# Antibody Fv mutations against a molybdopterin synthase subunit

The target is the bacterial molybdopterin synthase sulfur carrier subunit.

Target sequence: MTITVQFFALLRDRAGVGETKVSLPDGMTVEQAVDRLTAQFPAIVGAVSRIAFAVNREYADGQTILHDGDELALIPPVSGG

Starting Fv, with VH and VL each numbered sequentially: VH: QVQLVQSGAEVKKPGSSVKVSCKASGGSISDYSISWVRQAPGQGLEWMGWIIPIIGMTNYAQKFQGRVIITADESSNTAYMELNSLKSEDTAVYYCAKDEIEKVEEFYIPADGILDIWGQGTMVTVSS VL: DIVLTQTPLSLPVSLGDQASISCRSSQSLLDSDGDNDLHWYLQKPGQSPKLLIYKASNRDSGVPDRFSGSGSGTDFTLKISRVEAEDLGVYFCSQISRYFTYTFGAGTKLELK

Predicted structure:
Amino acid sequence: MTITVQFFALLRDRAGVGETKVSLPDGMTVEQAVDRLTAQFPAIVGAVSRIAFAVNREYADGQTILHDGDELALIPPVSGG
Amino acid sequence: QVQLVQSGAEVKKPGSSVKVSCKASGGSISDYSISWVRQAPGQGLEWMGWIIPIIGMTNYAQKFQGRVIITADESSNTAYMELNSLKSEDTAVYYCAKDEIEKVEEFYIPADGILDIWGQGTMVTVSS
Amino acid sequence: DIVLTQTPLSLPVSLGDQASISCRSSQSLLDSDGDNDLHWYLQKPGQSPKLLIYKASNRDSGVPDRFSGSGSGTDFTLKISRVEAEDLGVYFCSQISRYFTYTFGAGTKLELK
């Protein structure tokens, strides 16, 4: 499957892009997708202790299953807490 | 200072539903997230979910997914929690509590997980 | 999800004793600003929980200075230097996860011997 990942605030700065398309195995959860993203964007590792997720602009958790064409937003706290 | 006042105690039969209200005063619920937390007799605290009323977004604990509906009515400054398909183990005191929110571009998130103001609690008894 | 483990579950005391309550997290609660997002609540008998300590060590407004919070990362402690009758009840630690889900410790009941 192919999803669109959006980086917000500090994560956009650390990733160096606001948005990227990612190819993943079918049936991955948000948490599994984020684990793969840290390999591609190592500068986001440890940037913040918390990241909120939205899938197609609805808040999601790490267990939410992604589907082809989904939009995954990574939303950090503005000041780190 | 914000205050949260909840609706009165309820006695329900198994299989029915309950809807508890949480009315804010001294501030607008649109400035906060509102969490619902329950406590069975003699037990600890169990988080059920939150709403961010300004954007109408909710987050539910996995245990309650599909049974709980959290809503807000900005015009009455009131949040609601509805729990469906009641069982005897749902007998508890139900609390609402507020946390601050943080705007991140077009999104809102709870700030630091600080539940600084709590309602007085609503006893819900589920018995046959 | 993050598990908070409180010890002890029951803490019998005499008035005037020092009391110490532990909360251990399955994951670090240290944020990127260096704050520990661990909070403490006191629930007195027949009352709703009240915020006591936020971000590990900060007393909420009106909380007496005999209460102190400490710790970082995964290990946190709440201390009461001299227990008073109004301090009796159940103490809960809490956190909000990276997925914005709240969890609580099981509670520590502070009670008279």
């Amino acid at each position: 499957m192919t999803i669109t990942v959006q980086f917000f605030a500090l994560l956009r700065d650390r990733a160096g892009v606001g948005e990227t398309k990612v190819s993943l195995p079918d049936g991955m959860t948000v948490e599994q997708a984020v684990d793969r993203l840290t390999a591609q964007f190592p500068a986001i590792v440890g940037a913040v202790s918390r990241i909120a997720f939205a899938v197609n602009r609805e808040y999601a958790d790490g267990q939410t299953i992604l589907h082809d064409g989904d939009e995954l937003a990574l939303i950090p706290p503005v000041s780190g807490g | 200072q914000v205050q949260l006042v909840q609706s009165g105690a309820e006695v329900k039969k198994p299989g029915s539903s309950v809807k508890v209200s949480c009315k804010a005063s001294g501030g607008s619920i649109s400035d906060y997230s509102i969490s619902w937390v329950r406590q069975a007799p003699g037990q600890g605290l169990e988080w059920m979910g939150w709403i961010i009323p300004i954007i109408g977004m909710t987050n539910y604990a996995q245990k309650f997914q599909g049974r709980v509906i959290i809503t807000a009515d900005e015009s009455s400054n009131t949040a609601y929690m509805e729990l469906n398909s009641l069982k005897s183990e749902d007998t508890a005191v139900y609390y609402c509590a507020k946390d601050e929110i943080e705007k991140v571009e077009e999104f809102y998130i709870p700030a630091d997980g600080i539940l600084d103001i709590w309602g007085q609690g609503t006893m819900v008894t589920v018995s046959s | 999800d993050i598990v908070l483990t409180q010890t002890p579950l029951s803490l019998p005391v005499s008035l005037g004793d020092q009391a110490s309550i532990s909360c251990r997290s399955s994951q670090s609660l240290l944020d990127s600003d260096g704050d520990n997002d661990l909070h403490w609540y006191l629930q007195k008998p027949g009352q709703s929980p009240k915020l006591l300590i936020y971000k590990a060590s900060n007393r909420d407004s009106g909380v007496p200075d005999r209460f102190s919070g400490s710790g970082s990362g995964t290990d946190f402690t709440l201390k009461i230097s001299r227990v008073e009758a109004e301090d009796l009840g159940v103490y809960f630690c809490s956190q909000i996860s990276r997925y914005f889900t709240y969890t609580f410790g099981a509670g520590t009941k502070l009670e008279l011997k």

Every structure and effect described here comes from computational prediction, not from measurement.

## Variant 1: VH F107E and VL D37L

VH F107 in CDR-H3 rests against target F8, A54, Y59 and I75, while VL D37 in CDR-L1 forms a salt bridge with target R50. What happens when they become glutamate and leucine?

Result: The variant scores below the parent, here the starting design, and has no reliable pose. Placing a charge on a hydrophobic patch and removing a salt bridge are both plausible costs.

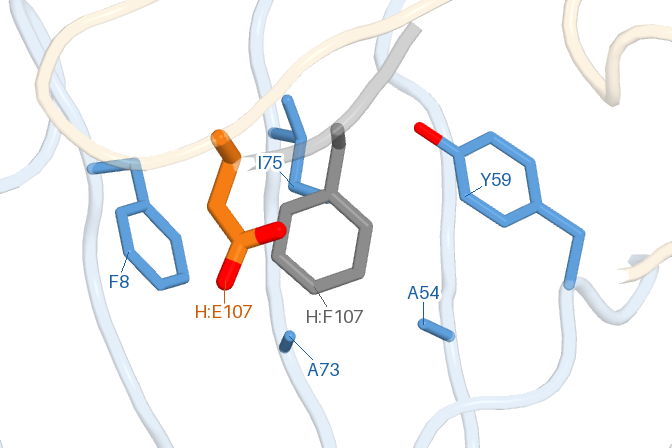
VH F107E, with the old side chain in gray, the new one in orange, and target F8, A54, Y59, A73 and I75 in blue. Here and below, any dashes link polar atoms that lie close in one sampled model; a bond that most other predictions lack is treated as absent in the text.

## Variant 2: VH Y108F, VL D37L and VL F100L

The VH Y108 backbone hydrogen-bonds to target Y59, VL D37 pairs with target R50, and VL F100 in CDR-L3 contacts target A52. How do three nonpolar replacements fare?

Result: Together they underperform in silico, and the model cannot place the Fv confidently. Phenylalanine could keep a backbone bond, so the missing VL charge is a more obvious suspect, though it is not isolated.

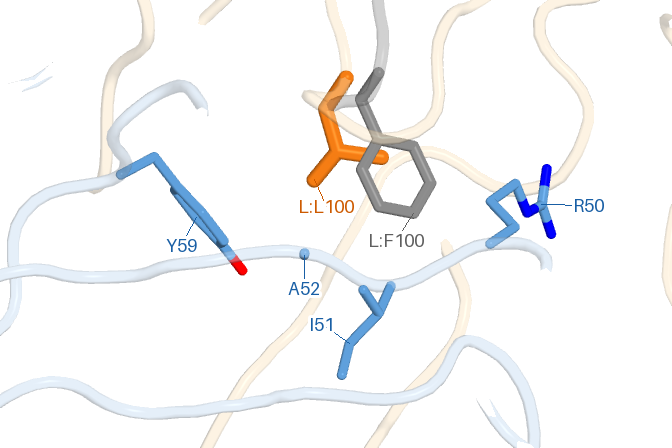
VL F100L beside target R50, I51, A52 and Y59.

## Variant 3: VH V104I and VL Y99L

VH V104 in CDR-H3 touches target I75 and V78, and VL Y99 in CDR-L3 lies against target F53 and G62. What follows from enlarging one and shrinking the other?

Result: The pair is predicted to be damaging. Crowding or lost aromatic packing could be responsible, but the pose is too uncertain to tell.

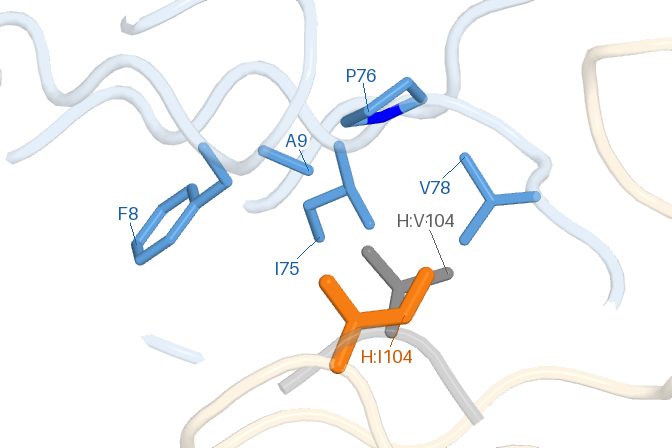
VH V104I among target F8, A9, I75, P76 and V78.

## Variant 4: VH V104W

What does tryptophan do in place of the VH valine that meets target I75 and V78?

Result: This mutation is expected to reduce affinity. No dependable pose emerges; the site may lack room for so large a ring.

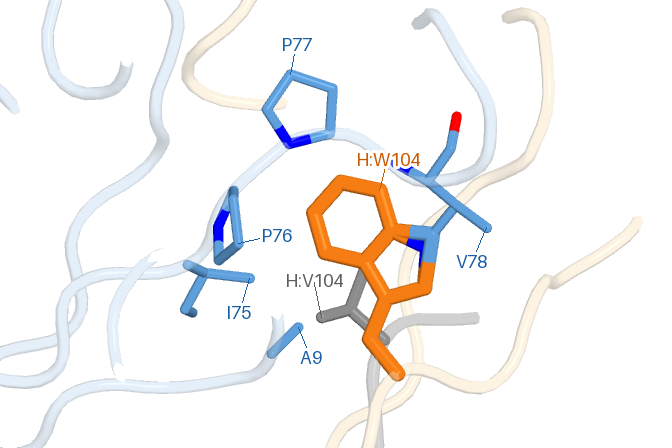
VH V104W near target I75, P76, P77 and V78.

## Variant 5: VH I109Y and VL D35N

VH I109 in CDR-H3 leans on target P77, while VL D35 in CDR-L1 only grazes target G81. How do an added ring and a neutralized acid affect the design?

Result: It scores below the parent. Tyrosine may fit poorly, but there are no trustworthy contacts to explain the drop.

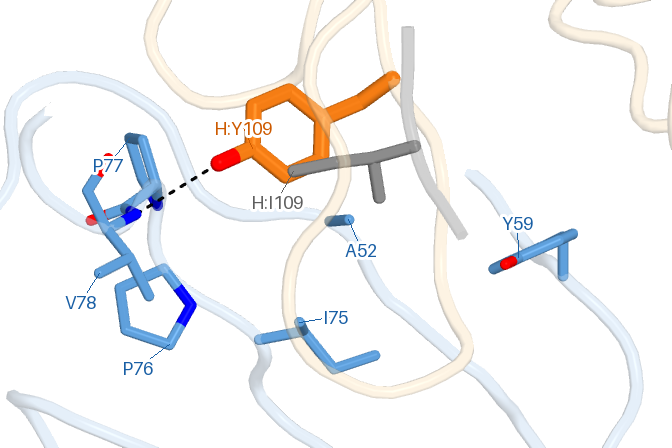
VH I109Y with target A52, Y59, I75 and P77.

## Variant 6: VH I55V and VH E105R

VH I55 in CDR-H2 brushes target Y59. VH E105 in CDR-H3 contacts target F8, hydrogen-bonds to the target A9 backbone and pairs with target R12. What comes of trimming the first and reversing the second's charge?

Result: Affinity is expected to fall. The pose is unresolved, but repulsion between the new arginine and target R12 is a likely contributor.

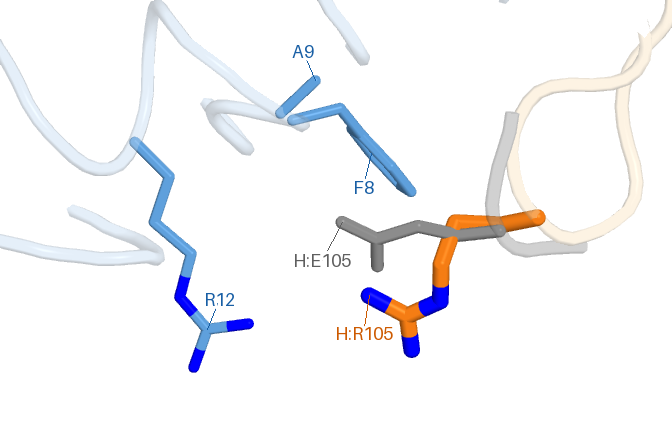
VH E105R beside target F8, A9 and R12.

## Variant 7: VH V104I, VH Y108K and VL S97D

VH V104 meets target I75 and V78, the VH Y108 backbone bonds to target Y59, and VL S97 in CDR-L3 lightly touches target R50. What is the effect of an extra carbon and two new charges?

Result: The combination underperforms in silico, with no credible pose. Both variants containing VH V104I score below the parent, but neither tests it alone.

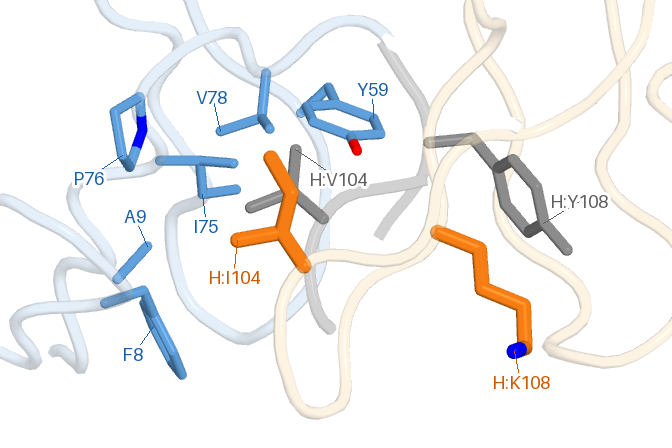
VH V104I and VH Y108K with target F8, Y59, I75 and V78.

## Variant 8: VL Y99W

VL Y99 sits against target F53 and G62. How does a larger aromatic compare?

Result: It is predicted to be tolerated, scoring about level with the parent, and is not carried forward. Tryptophan keeps both contacts and reaches target E31 and D61. VH V104 gains target P76 and VH I109 gains target Y59, but VH D112 loses its salt bridge to target R50, so gains and losses may cancel.

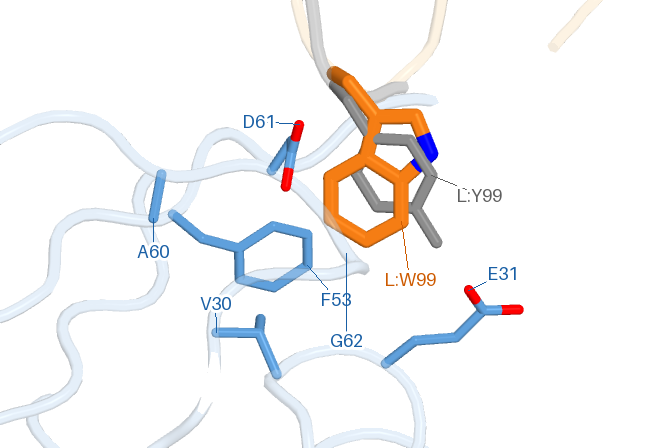
VL Y99W near target E31, F53, D61 and G62.

## Variant 9: VH E102R and VL Y99V

VH E102 in CDR-H3 lies along target P77 and V78 and hydrogen-bonds to the latter's backbone. VL Y99 contacts target F53 and G62. What do arginine and valine do here?

Result: They are predicted to be damaging, and the Fv's placement is uncertain. Arginine cannot accept a hydrogen bond as glutamate does, and valine covers less surface than tyrosine; either could matter.

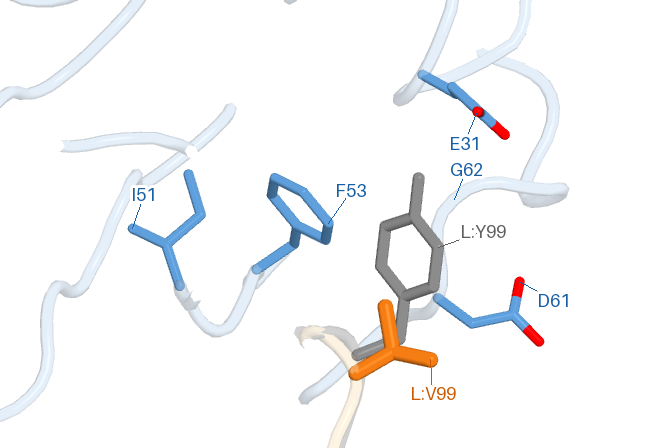
VL Y99V with target I51, F53, D61 and G62.

## Variant 10: VH E106D and VL F100L

VH E106 in CDR-H3 forms a salt bridge with target R57, and VL F100 touches target A52. How do two smaller, chemically similar residues perform?

Result: They score below the parent and give no convincing pose. Aspartate may fall short of target R57, though the leucine could also contribute.

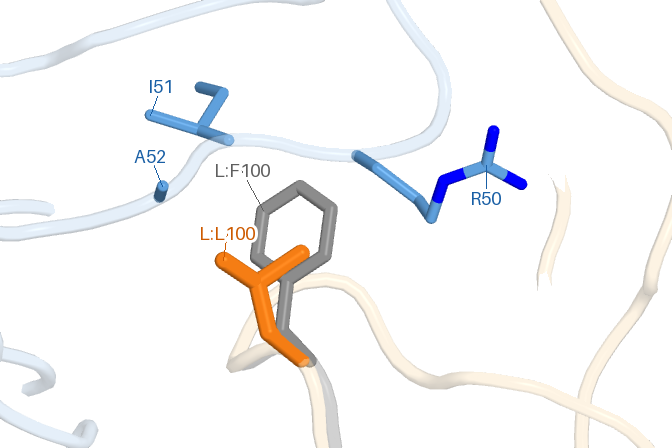
VL F100L overlaid on the earlier design's pose, with target R50, I51 and A52.

## Variant 11: VH M57I, VH V104T and VH A111P

VH M57 in CDR-H2 rests on target Y59, VH V104 meets target I75 and V78, and the VH A111 backbone in CDR-H3 bonds to target R50. What happens when all three change?

Result: The set is expected to reduce affinity, and its contacts cannot be assigned. Threonine may be too polar for its neighbors, or proline may distort the loop.

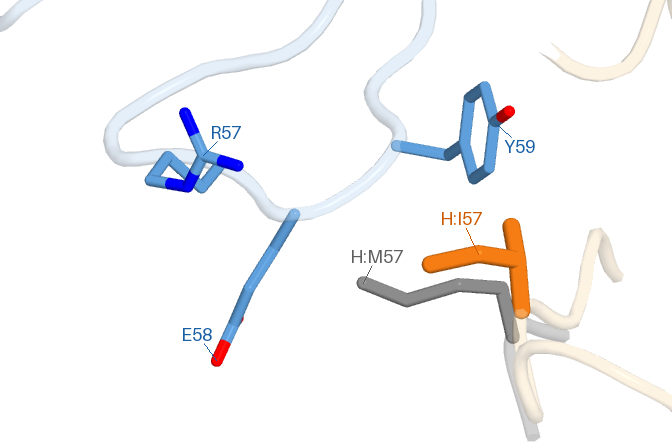
VH M57I overlaid on the earlier design's pose, with target R57, E58 and Y59.

## Variant 12: VH F107W

VH F107 occupies the patch formed by target F8, A54, Y59 and I75. How does tryptophan fare there?

Result: It outperforms phenylalanine in silico, and this variant becomes the parent. The ring keeps those contacts and adds target R57 and A73, suggesting that it fills the largely hydrophobic patch more completely.

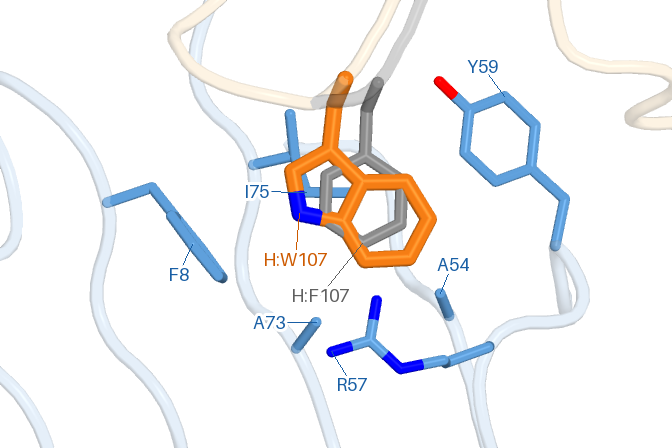
VH F107W among target F8, A54, R57, Y59, A73 and I75.

## Variant 13: VH M57K and VL I96T

VH M57 contacts target Y59, and VL I96 in CDR-L3 lies against target R50. What follows from making both more polar?

Result: The pair is predicted to be advantageous and is carried forward. VH K57 still meets target Y59 and adds a salt bridge to target E58, a plausible but unisolated source of the gain. VL T96 and VL R98 have little contact with target R50, while the VH A111 backbone regains its bond to that arginine.

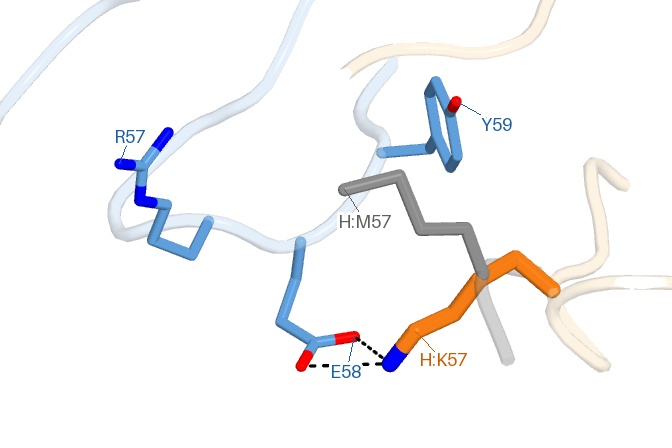
VH M57K beside target R57, E58 and Y59.

## Variant 14: VL S32T and VL F100S

VL S32 in CDR-L1 skims target G46, A47 and S49. In this parent, VL F100 contacts target R50, I51, A52 and P77. What comes of adding a methyl to one and swapping the other's ring for a hydroxyl?

Result: The variant scores above the parent and replaces it. VL T32 settles against target L10 and A47, while VL S100 hydrogen-bonds to the target I51 backbone and touches target F53 and D61. That bond, unavailable to a phenylalanine or leucine side chain, may help, as may the threonine's packing.

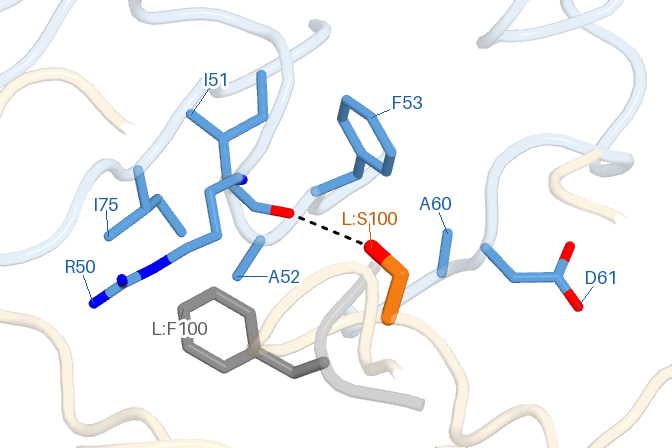
VL F100S with target R50, I51, A52, F53 and D61.

## Variant 15: VL T32Y, VL R98H and VL T101P

VL T32 contacts target L10 and A47. In CDR-L3, VL R98 scarcely reaches target R50, and VL T101 rests on target D61. How do three ring-containing residues compare?

Result: They are expected to enhance affinity, and all pass into the parent. VL Y32 spans target L10, R14, G46 and A47, hydrogen-bonding to target R14 and, through its own backbone, to target S49. VL H98 bonds to the backbone of target S49 and I51 and contacts target R50 and F53. VL P101 largely withdraws from target D61.

Elsewhere, VH N59 gains a hydrogen bond to the target A60 backbone, and VH Q62 gains one to target D61. VL D1 loses both a bond to target Q63 and a close approach to like-charged target E31. The added packing and bonds probably help, but no single mutation can be credited.

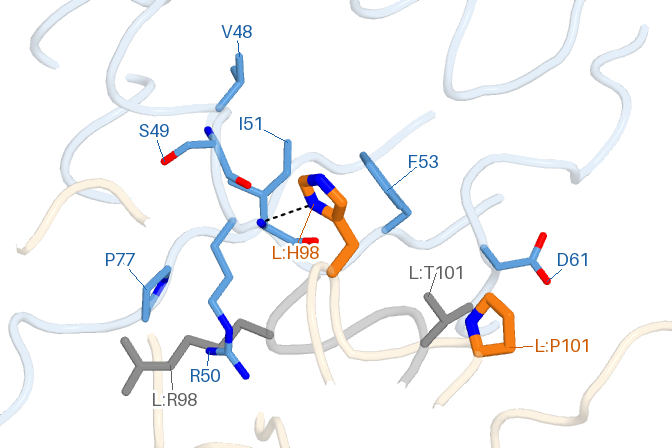
VL R98H and VL T101P with target S49, R50, I51, F53 and D61.

## Variant 16: VH Y108M and VH D112K

In CDR-H3, the backbones of VH Y108 and VH D112 bond to target Y59 and R50, respectively. What happens with methionine and lysine?

Result: The variant scores far below the parent. VH M108 keeps its bond, but VH K112 hardly meets target R50, possibly through charge repulsion. Contacts also vanish between VH I55 and target Y59, VH N59 and target A60, and VL D31 and target R50.

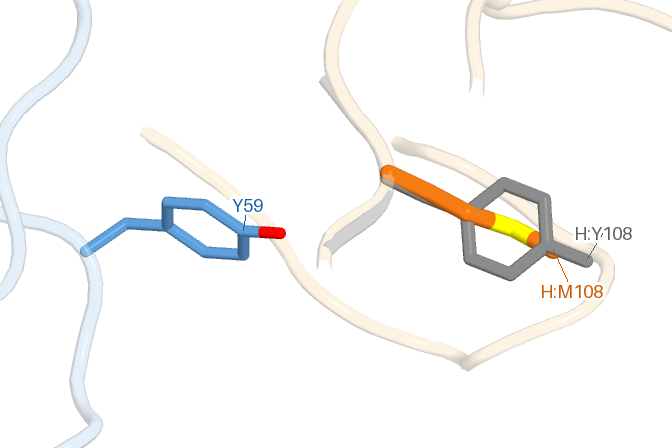
VH Y108M beside target Y59.

## Variant 17: VH W50F and VH E102F

VH W50 in CDR-H2 rests against target Y59, while VH E102 contacts target P77 and V78 and bonds to the latter's backbone. What does phenylalanine do at both positions?

Result: It is predicted to be severely damaging, leaving no reliable pose. Phenylalanine cannot make glutamate's hydrogen bond and offers less surface than tryptophan, and both losses may count.

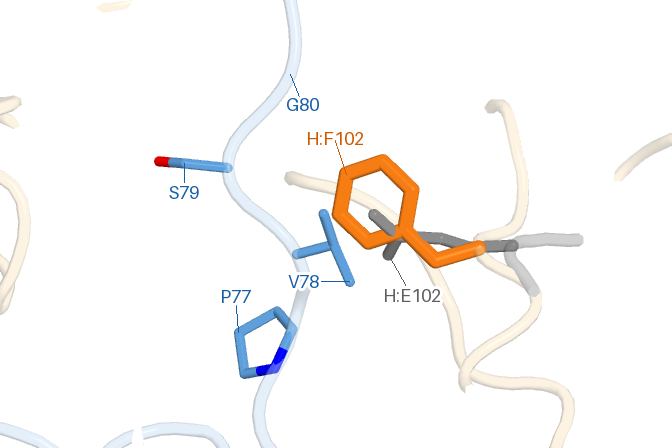
VH E102F near target P77, V78, S79 and G80.

## The final design and what the target favors

Variant 15 is the best overall, scoring far above the start with a confidently predicted interface. It carries VH M57K and F107W, plus VL S32Y, I96T, R98H, F100S and T101P.

Final sequence: VH: QVQLVQSGAEVKKPGSSVKVSCKASGGSISDYSISWVRQAPGQGLEWMGWIIPIIGKTNYAQKFQGRVIITADESSNTAYMELNSLKSEDTAVYYCAKDEIEKVEEWYIPADGILDIWGQGTMVTVSS VL: DIVLTQTPLSLPVSLGDQASISCRSSQSLLDYDGDNDLHWYLQKPGQSPKLLIYKASNRDSGVPDRFSGSGSGTDFTLKISRVEAEDLGVYFCSQTSHYSPYTFGAGTKLELK

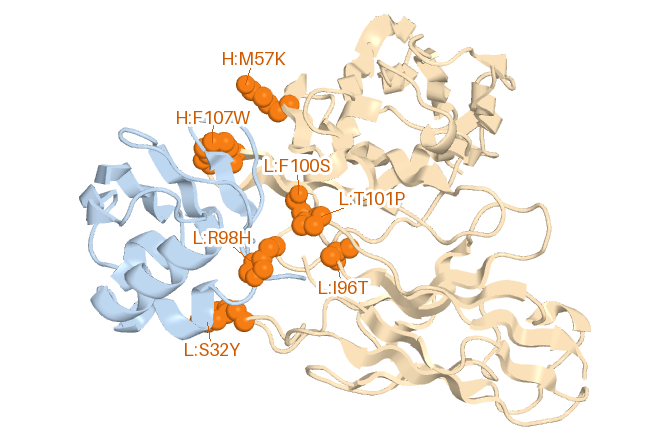
The final complex, with the target in pale blue, the binder in pale orange and side chains that differ from the start as orange spheres.

The predictions favor a large aromatic at VH 107, over target F8, A54, Y59 and I75; tryptophan there is the only gain traced to one mutation. Around it, they favor compact valine at VH 104 and glutamates at VH 102, 105 and 106, facing the target's V78 backbone, R12 and R57. VH W50 and K57 cover target Y59, with the lysine also pairing with target E58.

On VL, the favored design combines D37, an acid for target R50, with Y32 against the target's helical residues and H98 bonding to its backbone. It keeps an aromatic at VL 99 and has small polar residues at VL 96 and 100.

The predictions argue against great bulk at VH 104. With less certainty, because these mutations come in combinations, they also disfavor an acid at VH 107, positive charges at VH 102, 105 or 112, and nonpolar replacements for VH E102 or VL D37.